A cysteine in a Glu-Gly-Cys-Leu loop is the signature residue of this site. The target is a peptide deformylase from the PVC group of bacteria, an enzyme whose family uses that cysteine to help hold a catalytic metal.

The target sequence is: MKNPPTGRSGDHFGAGPGLQLRLYPDAVLRTISNPIERFDSWLLDLRADMLALMRAHEGIGLAAPQVGIAQRLFVAEIHGRSVCLVNPEIAARAGSDRMLEGCLSLPGVQVDIERDRQVEVQGYDAYGRRRRHCVKGLWARVVQHEIDHLNGVLICDKAHQSI

The starting design, an 88-residue minibinder, is: IRIFFPEAYRLARSFFARLRRGSRKDRKEIIEELLRELAAIATDPEDFRRMRRFASLYFDEVFDDFFENYFLNGSSFFFELLRRRARQ

Predicted starting complex, target first:
């Protein structure tokens, strides 16, 4: 008896895209991500795929290296508001706050991390439009966490009691 | 980034619209209801403190400093607020 064909058409309508979450110690998580120069349909698809994967894993932020793509973008969603920021850079920072963080790429790891309470971040949306955001609280924390991923930095690097 | 308290996240999300649309008077009662719900799911006092801190960052755009302190310092700040109101 032949195996039935895998259900590609059914999976397409009922499942998200084929991106896979990359887990520590996958080398891509340590790669310094490259700037994005082309704002095309591939980038729009990547944004959509990353948002879907992030939601499926109950995350509130996800960086492209976490899906195996060493390119400088991240997605985030808080309060039902989603963001995709391309080539993000922190232009200013203020304050300090400490909170327990987890990472989708480090299952079971929790680290108490001090970050700036407020940041000004700039970059581009997925359509290539310039964006500038002044954010505080949870947004500021997410922005800093995801930019660390783009620089190959993981929360385990910031543990006050571990190497 | 993953937030450590997924049930607290879902609970905070369910209260967000009420907190955003509520008057300042209503917000106090909504916050107290949320605090009771978080206390009901917390496994110990440290969990409760961590859940409150997480939720306060989630509500950053709707909390001023007064409501943030009220929320974060639940039992002791709540009692302090009651004492201040009693003296007015």
């Amino acid at each position: 008896m032949k195996n039935p064909p895998t259900g590609r058409s059914g999976d397409h309508f009922g499942a998200g895209p084929g991106l896979q979450l990359r887990l520590y110690p996958d080398a891509v998580l340590r790669t310094i991500s490259n700037p994005i120069e082309r704002f095309d349909s591939w980038l729009l698809d990547l944004r959509a795929d990353m948002l879907a994967l992030m939601r499926a894993h109950e995350g509130i932020g996800l960086a492209a290296p976490q899906v195996g793509i060493a390119q400088r973008l991240f997605v985030a969603e808080i309060h039902g508001r989603s963001v995709c920021l391309v080539n993000p850079e922190i232009a200013a920072r203020a304050g300090s706050d400490r909170m327990l963080e987890g990472c989708l790429s480090l299952p079971g790891v929790q680290v108490d991390i001090e970050r700036d309470r407020q940041v000004e971040v700039q970059g581009y949306d997925a359509y290539g439009r310039r964006r500038r955001h002044c954010v505080k609280g949870l947004w500021a924390r997410v922005v800093q966490h995801e930019i660390d991923h783009l620089n190959g930095v993981l929360i385990c690097d910031k543990a006050h009691q571990s190497i | 980034i993953r937030i450590f308290f997924p049930e607290a996240y879902r609970l905070a999300r369910s209260f967000f619209a009420r907190l955003r649309r509520g008057s300042r008077k209503d917000r106090k009662e909504i916050i107290e209801e949320l605090l009771r719900e978080l206390a009901a799911i917390a496994t110990d006092p440290e969990d409760f403190r961590r859940m409150r801190r997480f939720a306060s960052l989630y509500f950053d755009e709707v909390f001023d400093d007064f409501f943030e302190n009220y929320f974060l310092n639940g039992s002791s700040f709540f009692f302090e607020l009651l004492r201040r109101r009693a003296r007015q």

All structures and verdicts on binding here come from computed interfaces, and none has been checked by experiment. Each mutant is built on the baseline, the best design so far, and compared with it.

The first mutant carries I1F at the binder's N-terminus. The starting design has no dependable pose, so Ile1 has no contacts to assign. The edit is predicted to make the binder bind better, and it enters the baseline. Phe1 lies against the target's Ile60, Gly61, Glu101, Arg141, Val142 and His145, while its backbone hydrogen-bonds to the backbone of Ile60 and Gly61 and to the side chain of Glu146. A longer hydrophobic group probably fills this pocket better than isoleucine, which branches close to the main chain.

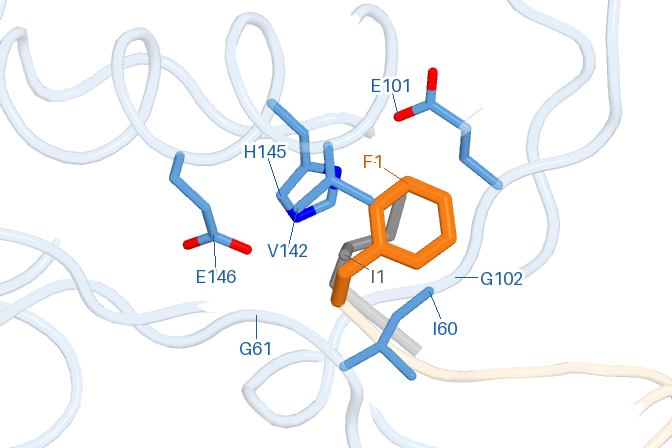
I1F among the target's Ile60, Gly61, Val142, His145 and Glu146, with the old side chain gray, the new one orange and target residues blue. The close-ups each come from a single predicted structure, whose polar contacts are dashed; the discussion ignores those that don't recur across predictions.

The next mutant combines F4S and L57Q. Phe4, in the N-terminal loop, rests on the target's Leu100, Glu101 and Gln110. Leu57, in the binder's third helix, touches Met99, Gly137 and Leu138. With these edits the binder likely ranks above the baseline, and both are kept. Ser4 hydrogen-bonds to the backbone of Leu100 and Gly102. Gln57 retains the leucine's contacts, reaches Asp97 and hydrogen-bonds to Arg141. Both positions seem to offer polar partners that hydrocarbon side chains cannot use, although the gain cannot be divided between them.

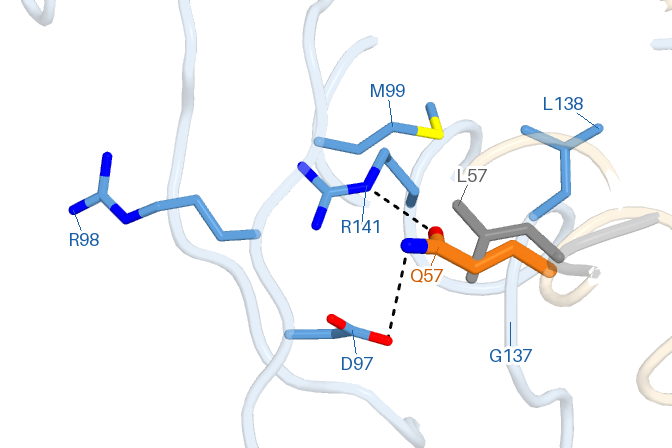
L57Q beside the target's Asp97, Met99, Gly137, Leu138 and Arg141.

R2I and F54W are tried together. Arg2 runs along the target's Gly102, Cys103 and Leu104, and Phe54, in the third helix, covers Met99 and Leu138. Predicted engagement of the target is greatly reduced, so the baseline stands. Ile2 keeps the arginine's contacts and adds the target's Glu58, but Trp54 touches only Met99, and the bond from Gln57 to Arg141 disappears. The larger ring may displace its helix, or the loss of positive charge near Glu58 may be costly.

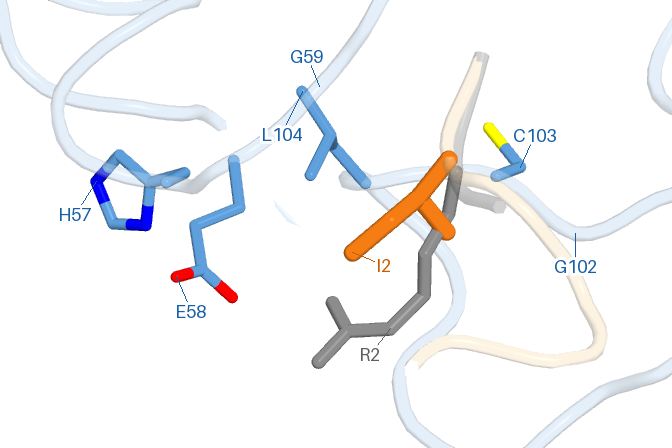
R2I near the target's Glu58, Gly102, Cys103 and Leu104.

The edit Y58F removes a hydroxyl from the third helix, where Tyr58 sits against the target's Ile78, His79 and Leu138. Computed binding comes out weaker than for the baseline, and tyrosine stays. Phe58 loses Leu138, and the neighbouring Gln57 loses its hydrogen bonds to Leu138 and Arg141. The hydroxyl may help to seat this stretch of helix, though it has no identified bonding partner.

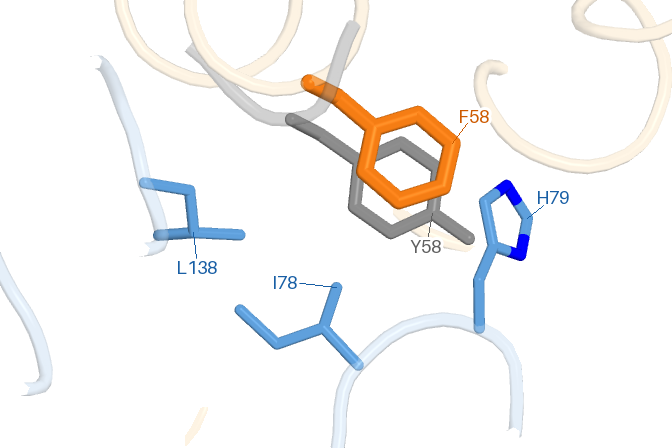
Y58F with the target's Ile78, His79 and Leu138.

F1M and S4A return to the N-terminal loop. Phe1 occupies the pocket by the target's Val142 and His145, and the Ser4 hydroxyl bonds to the backbone of Leu100 and Gly102. The models suggest that this mutant may well bind more avidly, and it becomes the baseline. Met1 preserves the backbone hydrogen bonds and most of the packing. Ala4 still touches Leu100 and Gln110, so the serine's hydroxyl appears dispensable. Deformylases act on N-terminal formylmethionine, which makes methionine a plausible fit, but neither edit is tested alone.

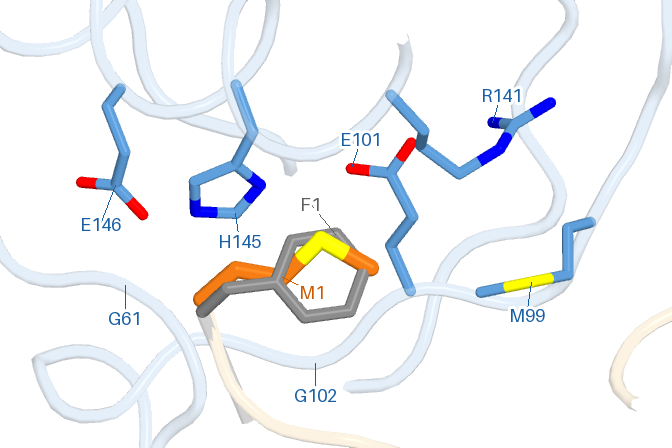
F1M among the target's Gly61, Glu101, Arg141, His145 and Glu146.

Another mutant pairs R50H with F54L, both in the third helix. Arg50 only grazes the target's Leu100, while Phe54 leans on Met99. The pair is predicted to improve binding and is carried forward. His50 settles against Leu100, and Leu54 maintains the contact with Met99. Elsewhere, the binder's Gln57 regains its packing with Leu138, and its Glu68 forms a salt bridge with Arg117. More compact side chains may let the helix sit more snugly.

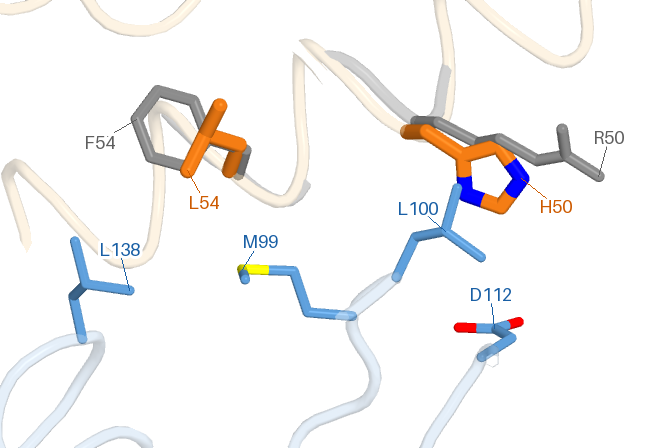
F54L and R50H beside the target's Met99, Leu100, Asp112 and Leu138.

M1E is then combined with E61W. Met1 fills the pocket, whereas the binder's Glu61, in the third helix, just brushes the target's His79, Lys136 and Trp139. This mutant likely ranks far below the baseline and is dropped. No reliable pose emerges, so there are no new contacts to read. Burying a carboxylate near the target's Glu101 and Glu146 should be unfavourable, though the bulky tryptophan could also be responsible.

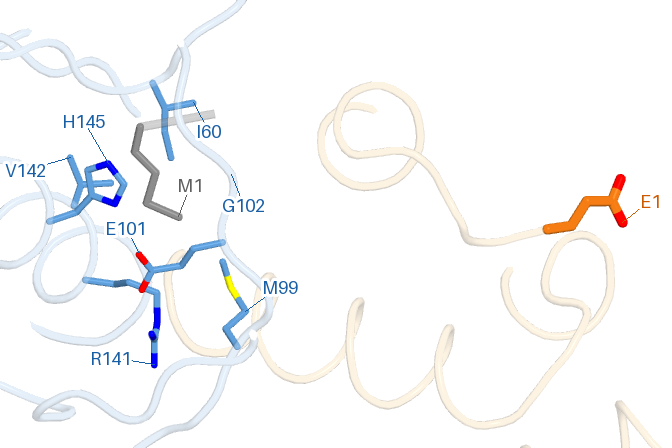
M1E, overlaid on the baseline's pose, with the target's Ile60, Glu101, Arg141, Val142 and His145.

M1Q and R2H alter the first two residues. Met1 reaches the target's Arg141 and Val142, and Arg2 lines the loop from Gly102 to Leu104. Modelled engagement is reduced, and neither edit is retained. The backbone hydrogen bonds survive, but Gln1 no longer touches Arg141 or Val142, and His2 gives up its packing with Gly102. Glutamine is about as long as methionine, so its polarity may be the difficulty, with the shorter histidine perhaps contributing.

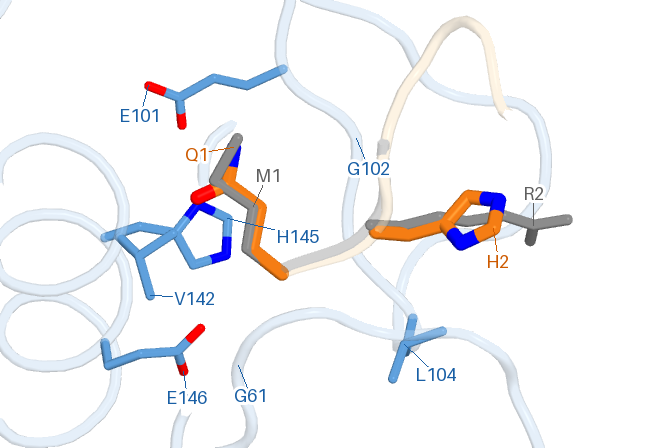
M1Q and R2H near the target's Gly61, Gly102, Leu104, Val142 and His145.

The edits M51A and F63L affect the third helix and the loop after it, where neither Met51 nor Phe63 makes lasting contact with the target. Predicted binding comes out about equal, leaving the baseline unchanged. The replacements also stay clear of the target, and contacts gained elsewhere seem to offset those lost.

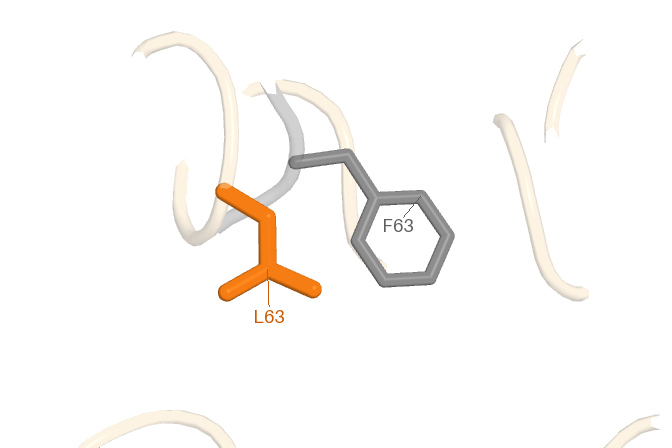
F63L, with no target residue near enough to be drawn.

L54V and Y58H shrink two side chains a helical turn apart. Leu54 rests on the target's Met99, and Tyr58 spans Ile78, His79 and Leu138. The binder is expected to bind much less avidly, and both edits are discarded. Val54 scarcely reaches Met99. His58 hydrogen-bonds to His79 but loses Ile78 and Leu138. The new polar bond probably cannot repay the hydrophobic contact surrendered across the two positions.

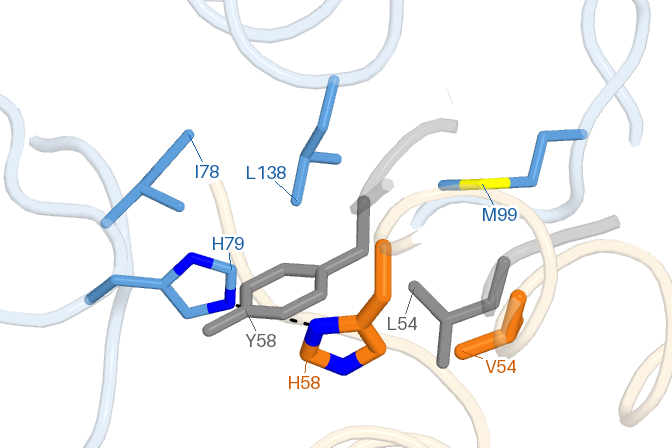
Y58H and L54V with the target's Ile78, His79, Met99 and Leu138.

The next pair is I3V and R53E. Ile3 touches the target's Ile60, while Arg53, in the third helix, lies against Arg98 and forms a salt bridge with Asp112. The edits make no appreciable difference to predicted binding and are not adopted. Val3 still reaches Ile60. Glu53 loses the bridge and approaches the like-charged Asp97, but gains contact with Met99. Either the bridge contributes little or new packing compensates for it.

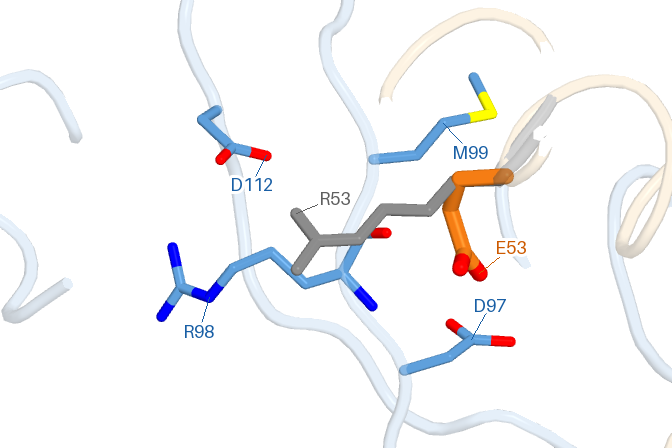
R53E among the target's Asp97, Arg98, Met99 and Asp112.

F78Y adds a hydroxyl in the binder's fourth helix, where Phe78 has no persistent target contact. The mutant likely ranks above the baseline and replaces it. Tyr78 is likewise off the interface, although the binder's Glu61 now touches Lys136 and hydrogen-bonds to its backbone. Any benefit is presumably indirect, and the contacts do not reveal its cause.

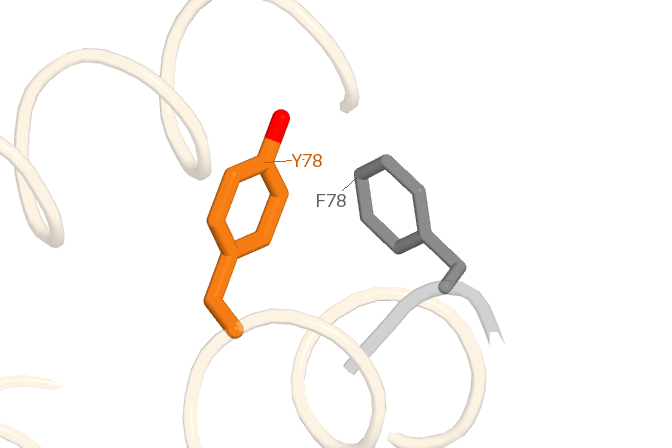
F78Y, with the previous binder overlaid on the new pose and no target residue close enough to show.

F16S changes the first helix, where Phe16 lies against the target's His79. Computed engagement is reduced, so phenylalanine remains. Ser16 hardly reaches the histidine, and a new hydrogen bond from Tyr58 to His79 does not make up the deficit. The ring probably supplies a useful cover for this edge of the site.

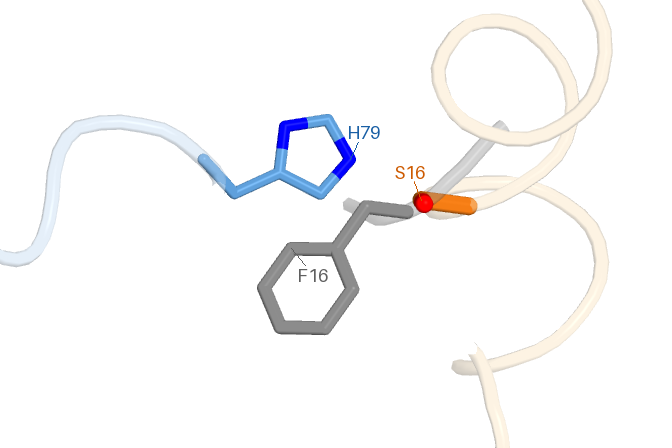
F16S beside the target's His79.

F5L alters the N-terminal loop, where Phe5 rests on the target's Leu100. Modelled binding comes out about the same, and the baseline is retained. Leu5 only skims Leu100, which suggests that this contact is peripheral.

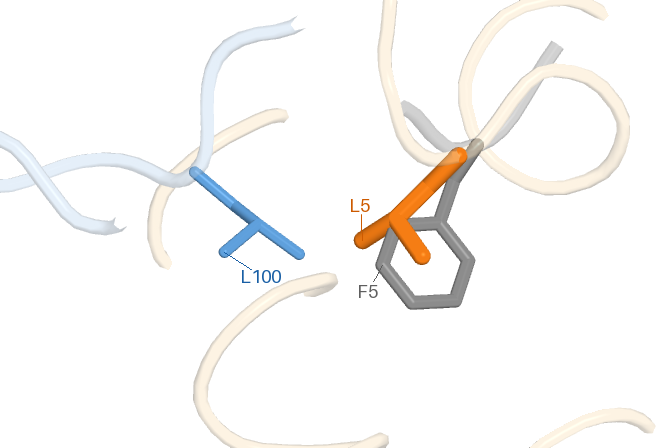
F5L beside the target's Leu100.

Y58F is now tried on the updated baseline, in which Tyr58 still meets the target's Ile78, His79 and Leu138. The binder may well bind less avidly, according to the prediction, and the edit is set aside. This time Phe58 preserves all the tyrosine's contacts. The preference for the hydroxyl thus recurs, but the contacts do not explain it.

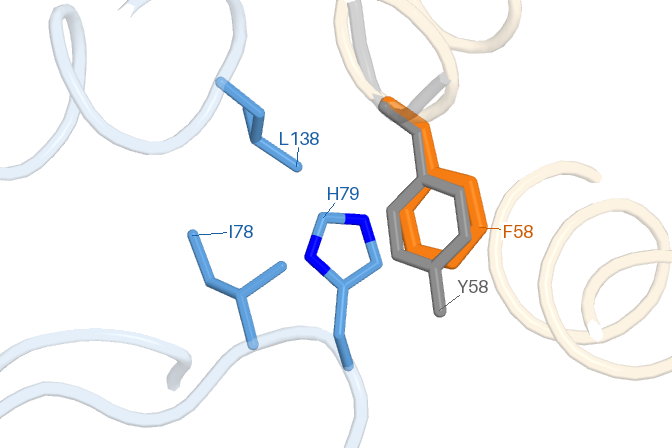
Y58F against the target's Ile78, His79 and Leu138.

The best design overall is the F78Y mutant, which differs from the start by I1M, F4A, R50H, F54L, L57Q and F78Y. It has a confidently modelled interface and is predicted to bind far better than the starting design.

Its sequence is: MRIAFPEAYRLARSFFARLRRGSRKDRKEIIEELLRELAAIATDPEDFRHMRRLASQYFDEVFDDFFENYFLNGSSFYFELLRRRARQ

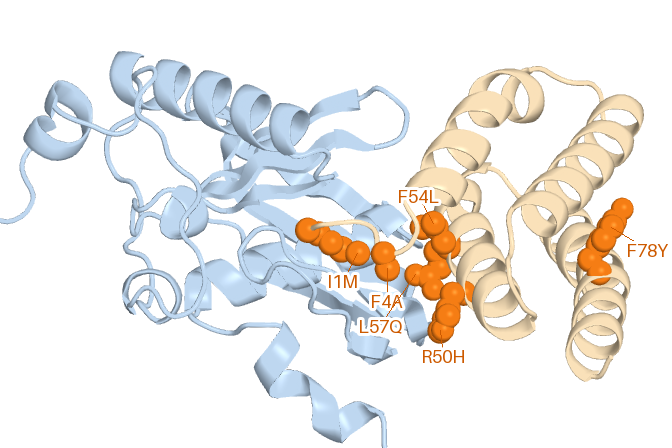
The final complex, with the target pale blue, the binder pale orange and side chains that differ from the start shown as orange spheres.

For this target, the predictions favor an N-terminus whose backbone pairs with the target's Ile60, Gly61 and Gly102. Binder position 1 suits a long hydrophobic side chain, methionine or phenylalanine, against Val142 and His145. It is best followed by arginine along the cysteine loop and a small residue at position 4.

The third helix supplies the other main surface. The favored arrangement places the binder's His50 on Leu100, its Leu54 on Met99, its Gln57 within bonding reach of Arg141 and its Tyr58 across Ile78, His79 and Leu138. The binder's Phe16 adds cover for His79, and its Tyr78 helps for unclear reasons. Positions 3, 5, 51, 53 and 63 appear tolerant of the substitutions tried.

The clearest things to avoid are removing the hydroxyl at position 58 and trading the ring at 16 for serine. Polar or acidic residues at position 1, replacements for Arg2, tryptophan or valine at 54 and tryptophan at 61 are also disfavored, although that evidence comes only from paired edits.